Designing a nanobody against the HsdM N-terminal domain

Target, a bacterial HsdM N-terminal domain: MSLNNIVKRLQDVMRNDAGINGDAQRIEQIVWILFLKIYDAKEQEWELENDEYHSILPNFLRWQNWAEDKKDGKAMTGDELLSFVNNELFPTLKNLPISADTPMNQRIIRAAFEDNNNYMKNGVLLRQVINIIDEIDFAHYQWATRLWRYL

Starting nanobody, numbered sequentially rather than by an antibody scheme: QVQLQESGGGSVQAGGSLKLSCAASGRIGSIYSMGWFRQAPGQDREFVATILWNGITNYADSVKGRFTISRDNAKNTGYLQMNSLKPEDTAVYYCAANIEDADDPNRWYRYWGQGTQVTVSS

Predicted structure:
Amino acid sequence: MSLNNIVKRLQDVMRNDAGINGDAQRIEQIVWILFLKIYDAKEQEWELENDEYHSILPNFLRWQNWAEDKKDGKAMTGDELLSFVNNELFPTLKNLPISADTPMNQRIIRAAFEDNNNYMKNGVLLRQVINIIDEIDFAHYQWATRLWRYL
Amino acid sequence: QVQLQESGGGSVQAGGSLKLSCAASGRIGSIYSMGWFRQAPGQDREFVATILWNGITNYADSVKGRFTISRDNAKNTGYLQMNSLKPEDTAVYYCAANIEDADDPNRWYRYWGQGTQVTVSS
């Protein structure tokens, strides 16, 4: 699947959402969703490399636990998903504690989400966007490598 | 297995108050969030309020200042105090919670109650 095809599919879904009003909001929406997928993959690597590593996120906020459609009929969609993102995920990430002892990965997440917003207003369309992004094999895309280095 | 049970619904006159409860039962590890949604006839289900494990609350604009969400972690129970009720608040109210199963650590699930009717008369 080409990058152009993925971008077109994402644009086609997002243009139907009342909260997405142009290219900038579409890009910002994709970036935070992609960030969380890549971050969870990085944490999984850290967990494999070090049995003592513990995630800085509450378990239910990890991509694998709320965003991934495990094909068991339990994936959040619609108003449930929208409420989770707006009222649980974002408030948690925007308010992660920051002190002198705070790990670097926690500082990075806090900073990434301080000025970010969920622009989408339709939870069914948001589920579709998450699923399209979740299908991306980031081993084949240079932009995933850039985000990975930023972490 | 985890279950959510709502209670406290009923009929009141406009300007009245009701307090809804949502009790979680079963093998419960942690409750990360509890919330309320409502659905009026012919309308989509809408968000009302949520409370996080760290005490942060969020409310729909239509209920701010009238409704208060709280939780009692010792009882695994959430509450929605509804004051200054309006006929527009008439709906079935659903509790939702994100709960970790005590028998399966790191497995997190979202649960829903069956709903309780709230009717506000003019």
């Amino acid at each position: 699947m080409s990058l152009n095809n993925i971008v077109k599919r994402l644009q086609d879904v997002m243009r139907n959402d009342a909260g997405i009003n142009g290219d900038a909001q579409r890009i910002e929406q994709i970036v935070w969703i992609l960030f969380l997928k890549i971050y969870d993959a990085k944490e999984q690597e850290w967990e494999l490399e070090n049995d003592e590593y513990h995630s800085i996120l509450p378990n239910f906020l990890r991509w694998q636990n709320w965003a991934e459609d495990k094909k068991d009929g339990k994936a959040m969609t619609g108003d449930e998903l929208l409420s989770f993102v707006n009222n649980e995920l974002f408030p948690t990430l925007k308010n992660l504690p920051i002190s002198a002892d705070t790990p670097m990965n926690q500082r990075i997440i806090r900073a990434a989400f301080e000025d970010n917003n969920n622009y989408m207003k339709n939870g069914v369309l948001l589920r579709q966007v998450i699923n399209i992004i979740d299908e991306i094999d980031f081993a084949h895309y240079q932009w995933a490598t850039r985000l990975w280095r930023y972490l | 297995q985890v279950q959510l049970q709502e209670s406290g619904g009923g009929s009141v006159q406009a300007g009245g108050s009701l307090k809804l409860s949502c009790a979680a039962s079963g093998r419960i590890g942690s409750i990360y969030s509890m919330g309320w949604f409502r659905q009026a006839p012919g309308q989509d289900r809408e968000f009302v309020a949520t409370i996080l494990w760290n005490g942060i609350t969020n409310y729909a604009d239509s209920v701010k200042g009238r409704f208060t969400i709280s939780r009692d972690n010792a009882k695994n129970t959430g509450y929605l105090q509804m004051n200054s009720l309006k006929p527009e608040d008439t709906a079935v109210y659903y509790c939702a919670a994100n709960i970790e199963d005590a028998d399966d650590p790191n497995r997190w699930y979202r649960y829903w109650g069956q709903g309780t009717q709230v009717t506000v008369s003019s």

All structures and binding outcomes here are computed predictions, not measurements.

Candidate 1. R110→Y replaces a CDR3 arginine that lies against target E80 and forms salt bridges with E80 and E88. Predicted binding grows stronger than the starting design's, and this becomes the baseline, the best design so far. The tyrosine still packs against E80 and hydrogen-bonds to E88, while binder N58 gains contact with target P91. A broad ring with a hydroxyl apparently more than compensates for the lost charge.

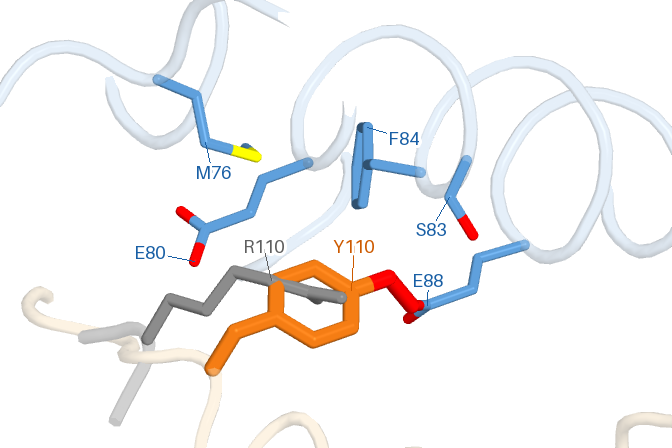
R110→Y beside target E80, F84 and E88, with old side chains gray, new ones orange and target residues blue in all close-ups. Here and below, any dashes link polar atoms that lie close in one sampled model; the text goes by what most predictions agree on, which may be fewer bonds.

Candidate 2. Y32→L/N58→F changes a CDR1 tyrosine resting on target F60 and a CDR2 asparagine that hydrogen-bonds to target N87 and touches P91. We expect far weaker binding than the baseline's. No reliable binding arrangement emerges. Phenylalanine cannot make the asparagine's hydrogen bond, but either replacement could be responsible.

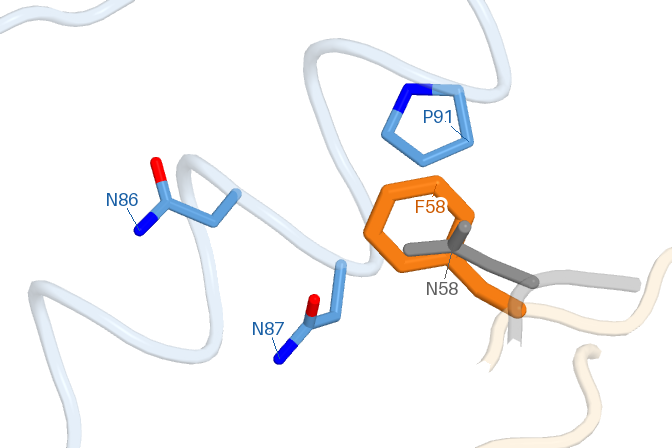
N58→F with target N86, N87 and P91.

Candidate 3. S33→Q lengthens a CDR1 serine that sits against target E88 and hydrogen-bonds to it. The result is predicted to be a much looser binder. The model cannot place it with confidence. Glutamine can also donate hydrogen bonds, so its length is the likelier problem.

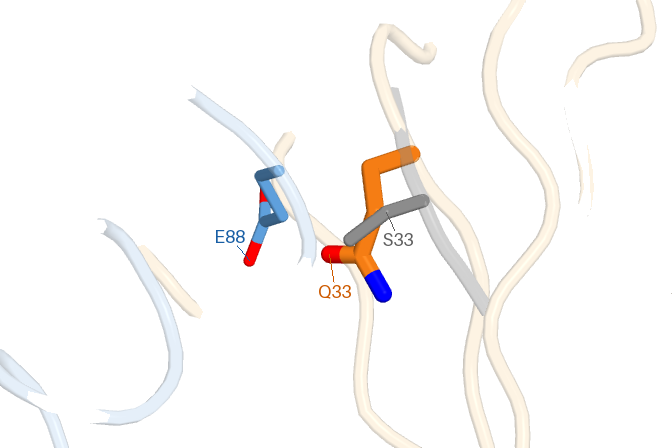
S33→Q with target E88.

Candidate 4. S33→Y puts an aromatic ring in place of the same serine, the partner of target E88. The complex is predicted to form far less readily, and its geometry is uncertain. Tyrosine keeps a hydroxyl but holds it much farther from the backbone, probably too far for this close contact.

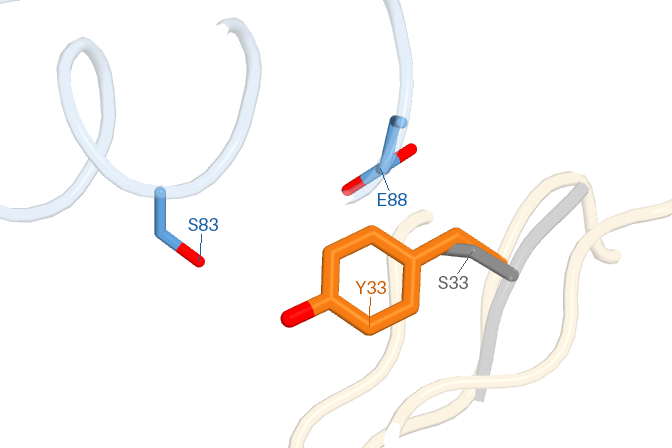
S33→Y laid onto the baseline's pose, with target S83 and E88.

Candidate 5. R107→K alters a CDR3 arginine that forms a salt bridge with target D72 in the baseline. Predicted binding weakens. The lysine finds no lasting partner, which suggests that positive charge alone is insufficient without arginine's reach and forked hydrogen-bonding tip.

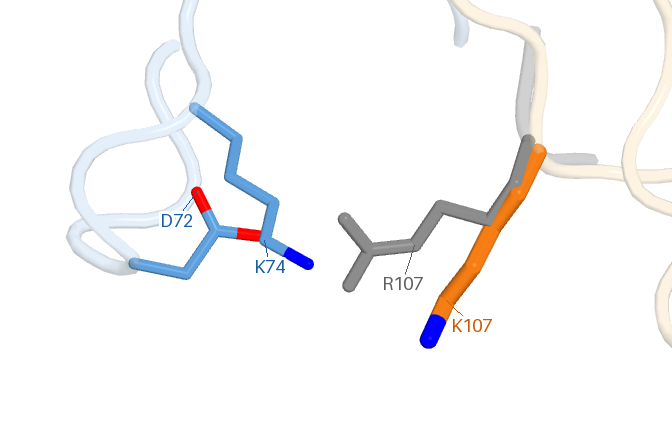
R107→K with target D72 and K74.

Candidate 6. N58→Y replaces the asparagine that meets target N87 and P91. We expect binding to fall far below the baseline's. No dependable pose is found. Since position 58 changes alone here, we can infer that a bulky ring suits it poorly, which may also explain candidate 2.

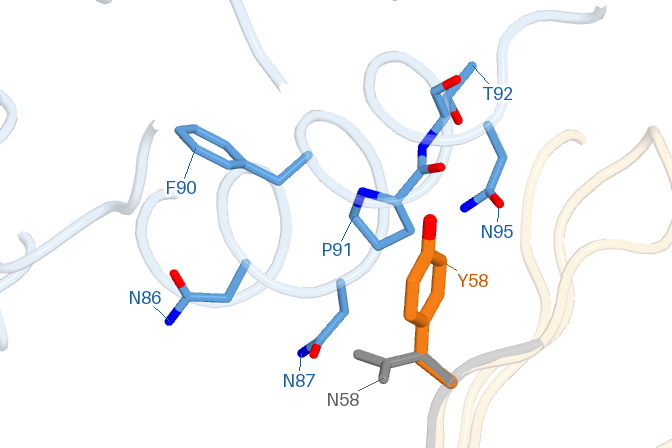
N58→Y laid onto the baseline's pose, with target N87, P91 and their neighbors.

Candidate 7. L52→G removes a CDR2 side chain that packs against target E88 and T92. This variant is modelled as a far looser binder, with no well-defined placement. Glycine probably leaves a gap against the helical surface and may make the loop more flexible.

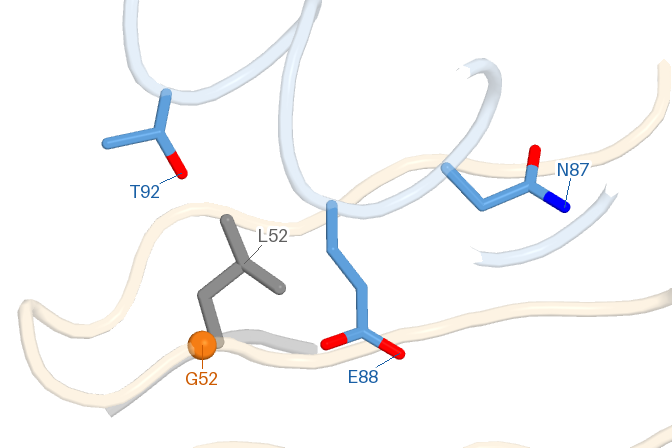
L52→G with target N87, E88 and T92.

Candidate 8. Y32→L/S33→F changes adjacent CDR1 residues that contact target F60 and E88, respectively. The computed complex forms much less readily, and its arrangement is unresolved. Phenylalanine adds bulk and removes the serine's hydroxyl, a plausible cause, though we cannot separate its effect from the leucine's.

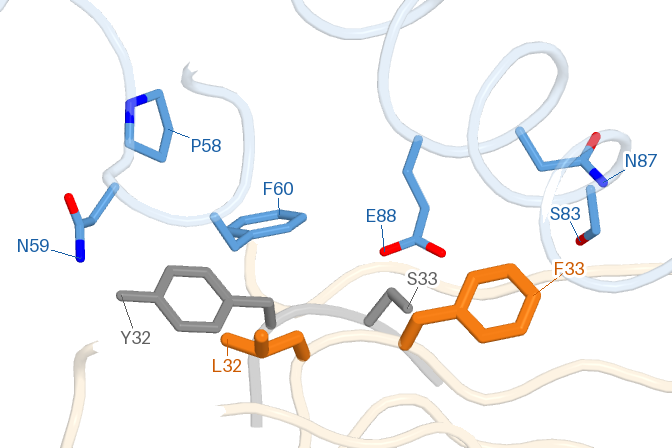
Y32→L/S33→F with target P58, F60, E88 and their neighbors.

Candidate 9. L52→Y enlarges the leucine lying on target E88 and T92. Predicted binding strength drops sharply, and the model settles on no trustworthy pose. Together with the glycine result, this suggests a space that needs filling but cannot accept a wide, rigid ring.

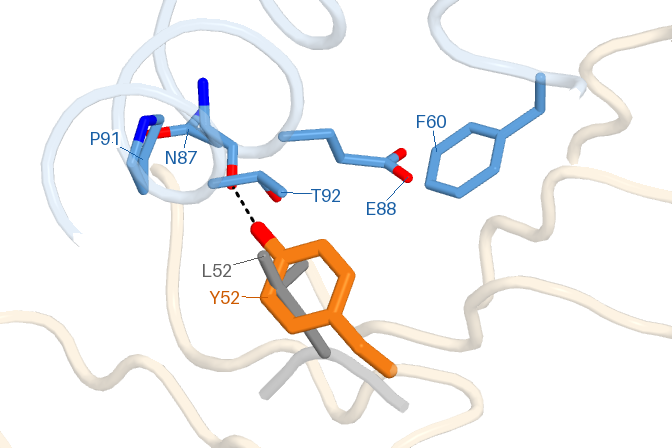
L52→Y with target F60, E88, P91 and T92.

Candidate 10. R107→N swaps the arginine paired with target D72 for a short, neutral amide. We expect weaker binding than the baseline's. Like lysine, asparagine makes no persistent contact, so losing the salt bridge is a reasonable explanation for both results.

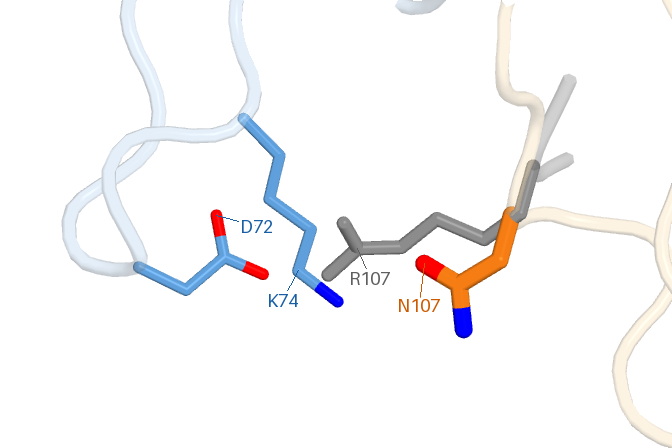
R107→N with target D72 and K74.

Candidate 11. S33→N modestly enlarges the serine bonded to target E88. The resulting nanobody is predicted to bind far more loosely and cannot be positioned reliably. Even a small amide seems too large or wrongly shaped to stand in for the hydroxyl.

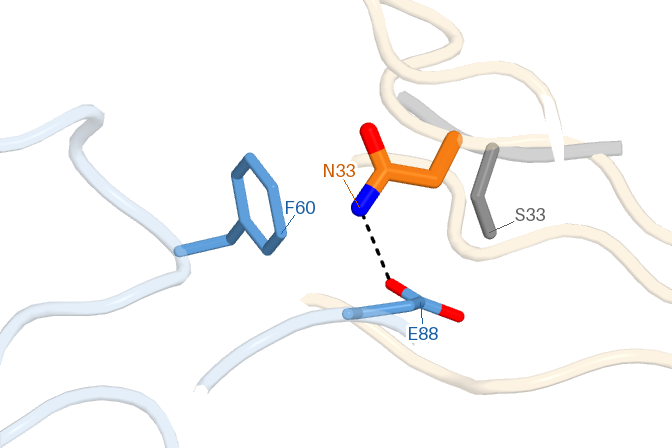
S33→N with target F60 and E88.

Candidate 12. I28→T changes a CDR1 residue with no consistent target contact. The complex is predicted to form about as readily as before, and the baseline keeps isoleucine. Threonine also stays clear of the target, presumably why the added polarity matters little.

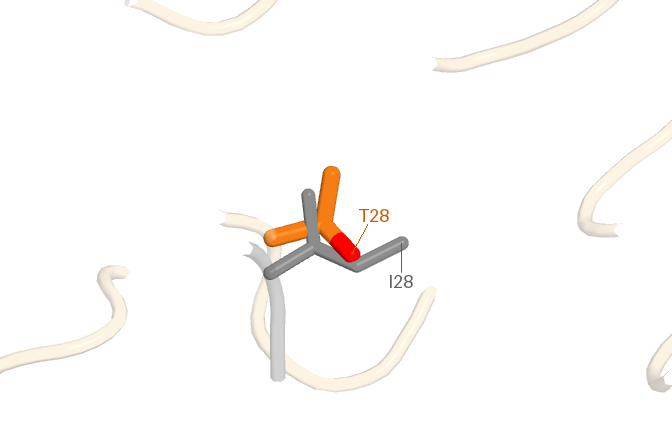
I28→T, with no target residue close enough to draw.

Candidate 13. N106→G removes a CDR3 side chain that only grazes target N59, N65 and K70. Predicted binding holds about steady, and the replacement is not kept. Glycine just brushes N65, while binder N58 gains a hydrogen bond to the backbone of target N87 and binder W108 reaches target N59. Position 106 appears peripheral, and added contacts evidently need not bring a gain.

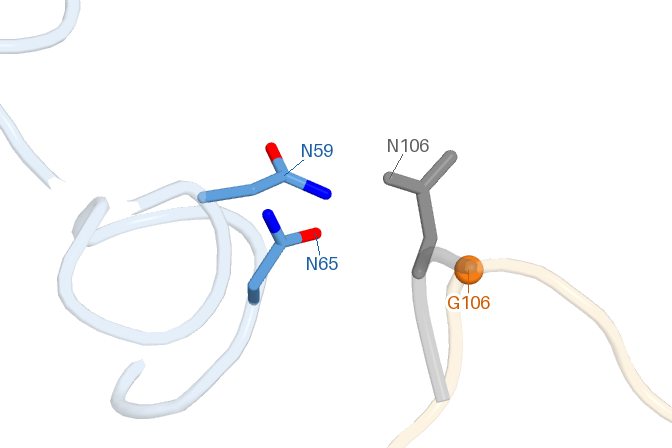
N106→G with target N59 and N65.

Candidate 14. N98→R replaces a CDR3 asparagine that hydrogen-bonds to target E88. We expect stronger binding, and this becomes the baseline. Arginine forms a salt bridge with E88 and packs against target F60. The nanobody shifts: its Y32 gains target T92, its L52 trades E88 for P91, its N58 packs against N87, and its W53 leaves P58 and F60. Charge pairing probably helps, though the rearrangement complicates the explanation.

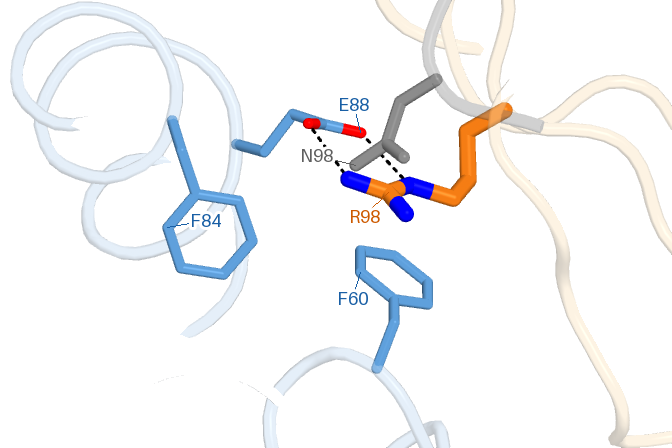
N98→R with target F60, F84 and E88.

Candidate 15. Y32→T shrinks a tyrosine that now packs against target P58, F60 and T92 and hydrogen-bonds to T92. The variant is predicted to be a tighter binder and is carried forward. Threonine touches only F60, and the pose shifts again. Binder W53 regains target P58 and F60, and binder L52 returns from P91 to E88, while binder N58 and R98 lose their packing on N87 and F60, respectively. The smaller residue may give the tryptophan room to settle.

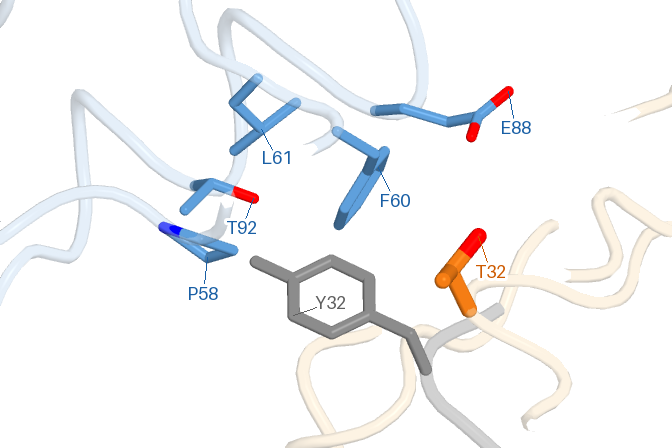
Y32→T with target P58, F60, E88 and T92.

Candidate 16. T32→K/W53→V changes the threonine on target F60 and the CDR2 tryptophan covering target P58 and F60. The modelled complex forms less readily. Lysine keeps the F60 contact, but valine scarcely reaches it. Binder L52 and R98 pick up F60, and binder I56 meets T92, without making up the difference. Losing the large ring is the likely cost, although lysine may contribute.

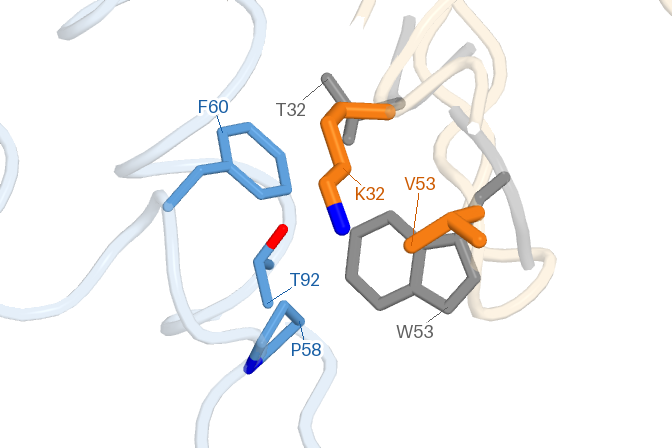
T32→K/W53→V with target P58, F60 and T92.

Candidate 17. L52→M/Y109→V replaces the leucine on target E88 and a CDR3 tyrosine that only skims target K74. Predicted binding strengthens, and both replacements enter the baseline. Methionine keeps E88 and reaches F60, valine has no regular contact, and binder I56 gains target T92. A slender, flexible chain may fill the space that glycine and tyrosine could not suit, but neither replacement is tested alone.

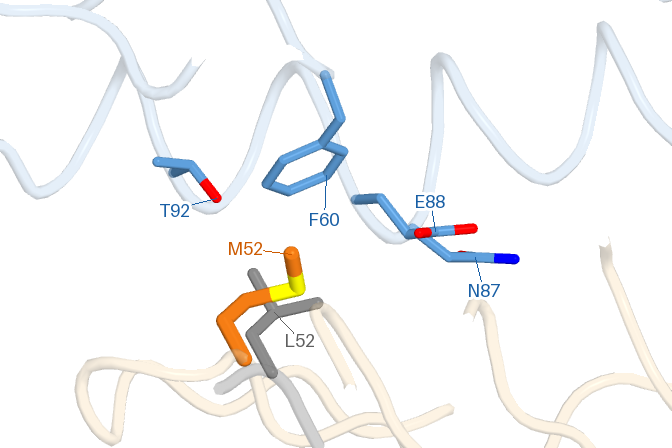
L52→M with target F60, N87, E88 and T92.

Candidate 18. S33→Q is tried on this newer baseline, where serine still packs against target E88 and hydrogen-bonds to it. We expect far weaker binding. Glutamine touches E88 but loses the hydrogen bond, and binder R98 loses contact with target F84. The longer chain seems to disturb the fit around the glutamate.

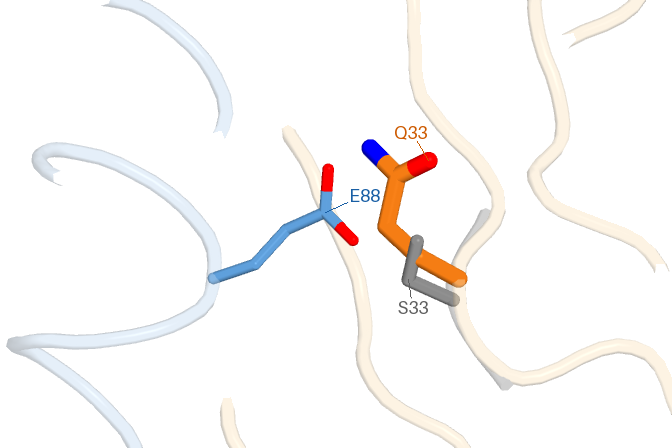
S33→Q with target E88.

The best design overall is candidate 17, carrying Y32→T/L52→M/N98→R/Y109→V/R110→Y. Its interface is confidently modelled, and it is predicted to bind far better than the starting design.

Final sequence: QVQLQESGGGSVQAGGSLKLSCAASGRIGSITSMGWFRQAPGQDREFVATIMWNGITNYADSVKGRFTISRDNAKNTGYLQMNSLKPEDTAVYYCAARIEDADDPNRWVYYWGQGTQVTVSS

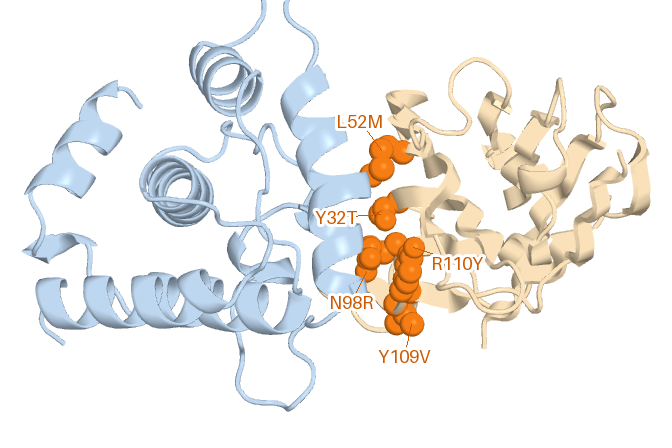
The final complex, with the target pale blue, the binder pale orange and side chains that differ from the start as orange spheres.

The predictions favor a binder built around target E88, with a small hydrogen-bonding serine at binder position 33 and an arginine at 98, which finally pairs with both E80 and E88 and rests on F84. Tyrosine at 110 packs against target E80.

Around target P58 and F60, they favor a compact threonine at binder position 32, a large tryptophan at 53 and a medium-sized aliphatic chain at 52. Binder N58 supplies an amide for target N87. Binder F47 and T50 also cover N87, I56 covers target P91, T92 and N95, and W108 covers target N59, F60 and N65, though these four positions are never varied. Arginine is preferred at 107, with the caveat that in the final model it lacks the D72 salt bridge and sits near the like-charged target K74.

The predictions argue against enlarging position 33, putting glycine or tyrosine at 52, or placing an aromatic ring at 58, and more tentatively against shrinking 53. The replacements tried at the outlying positions 28 and 106 make little predicted difference.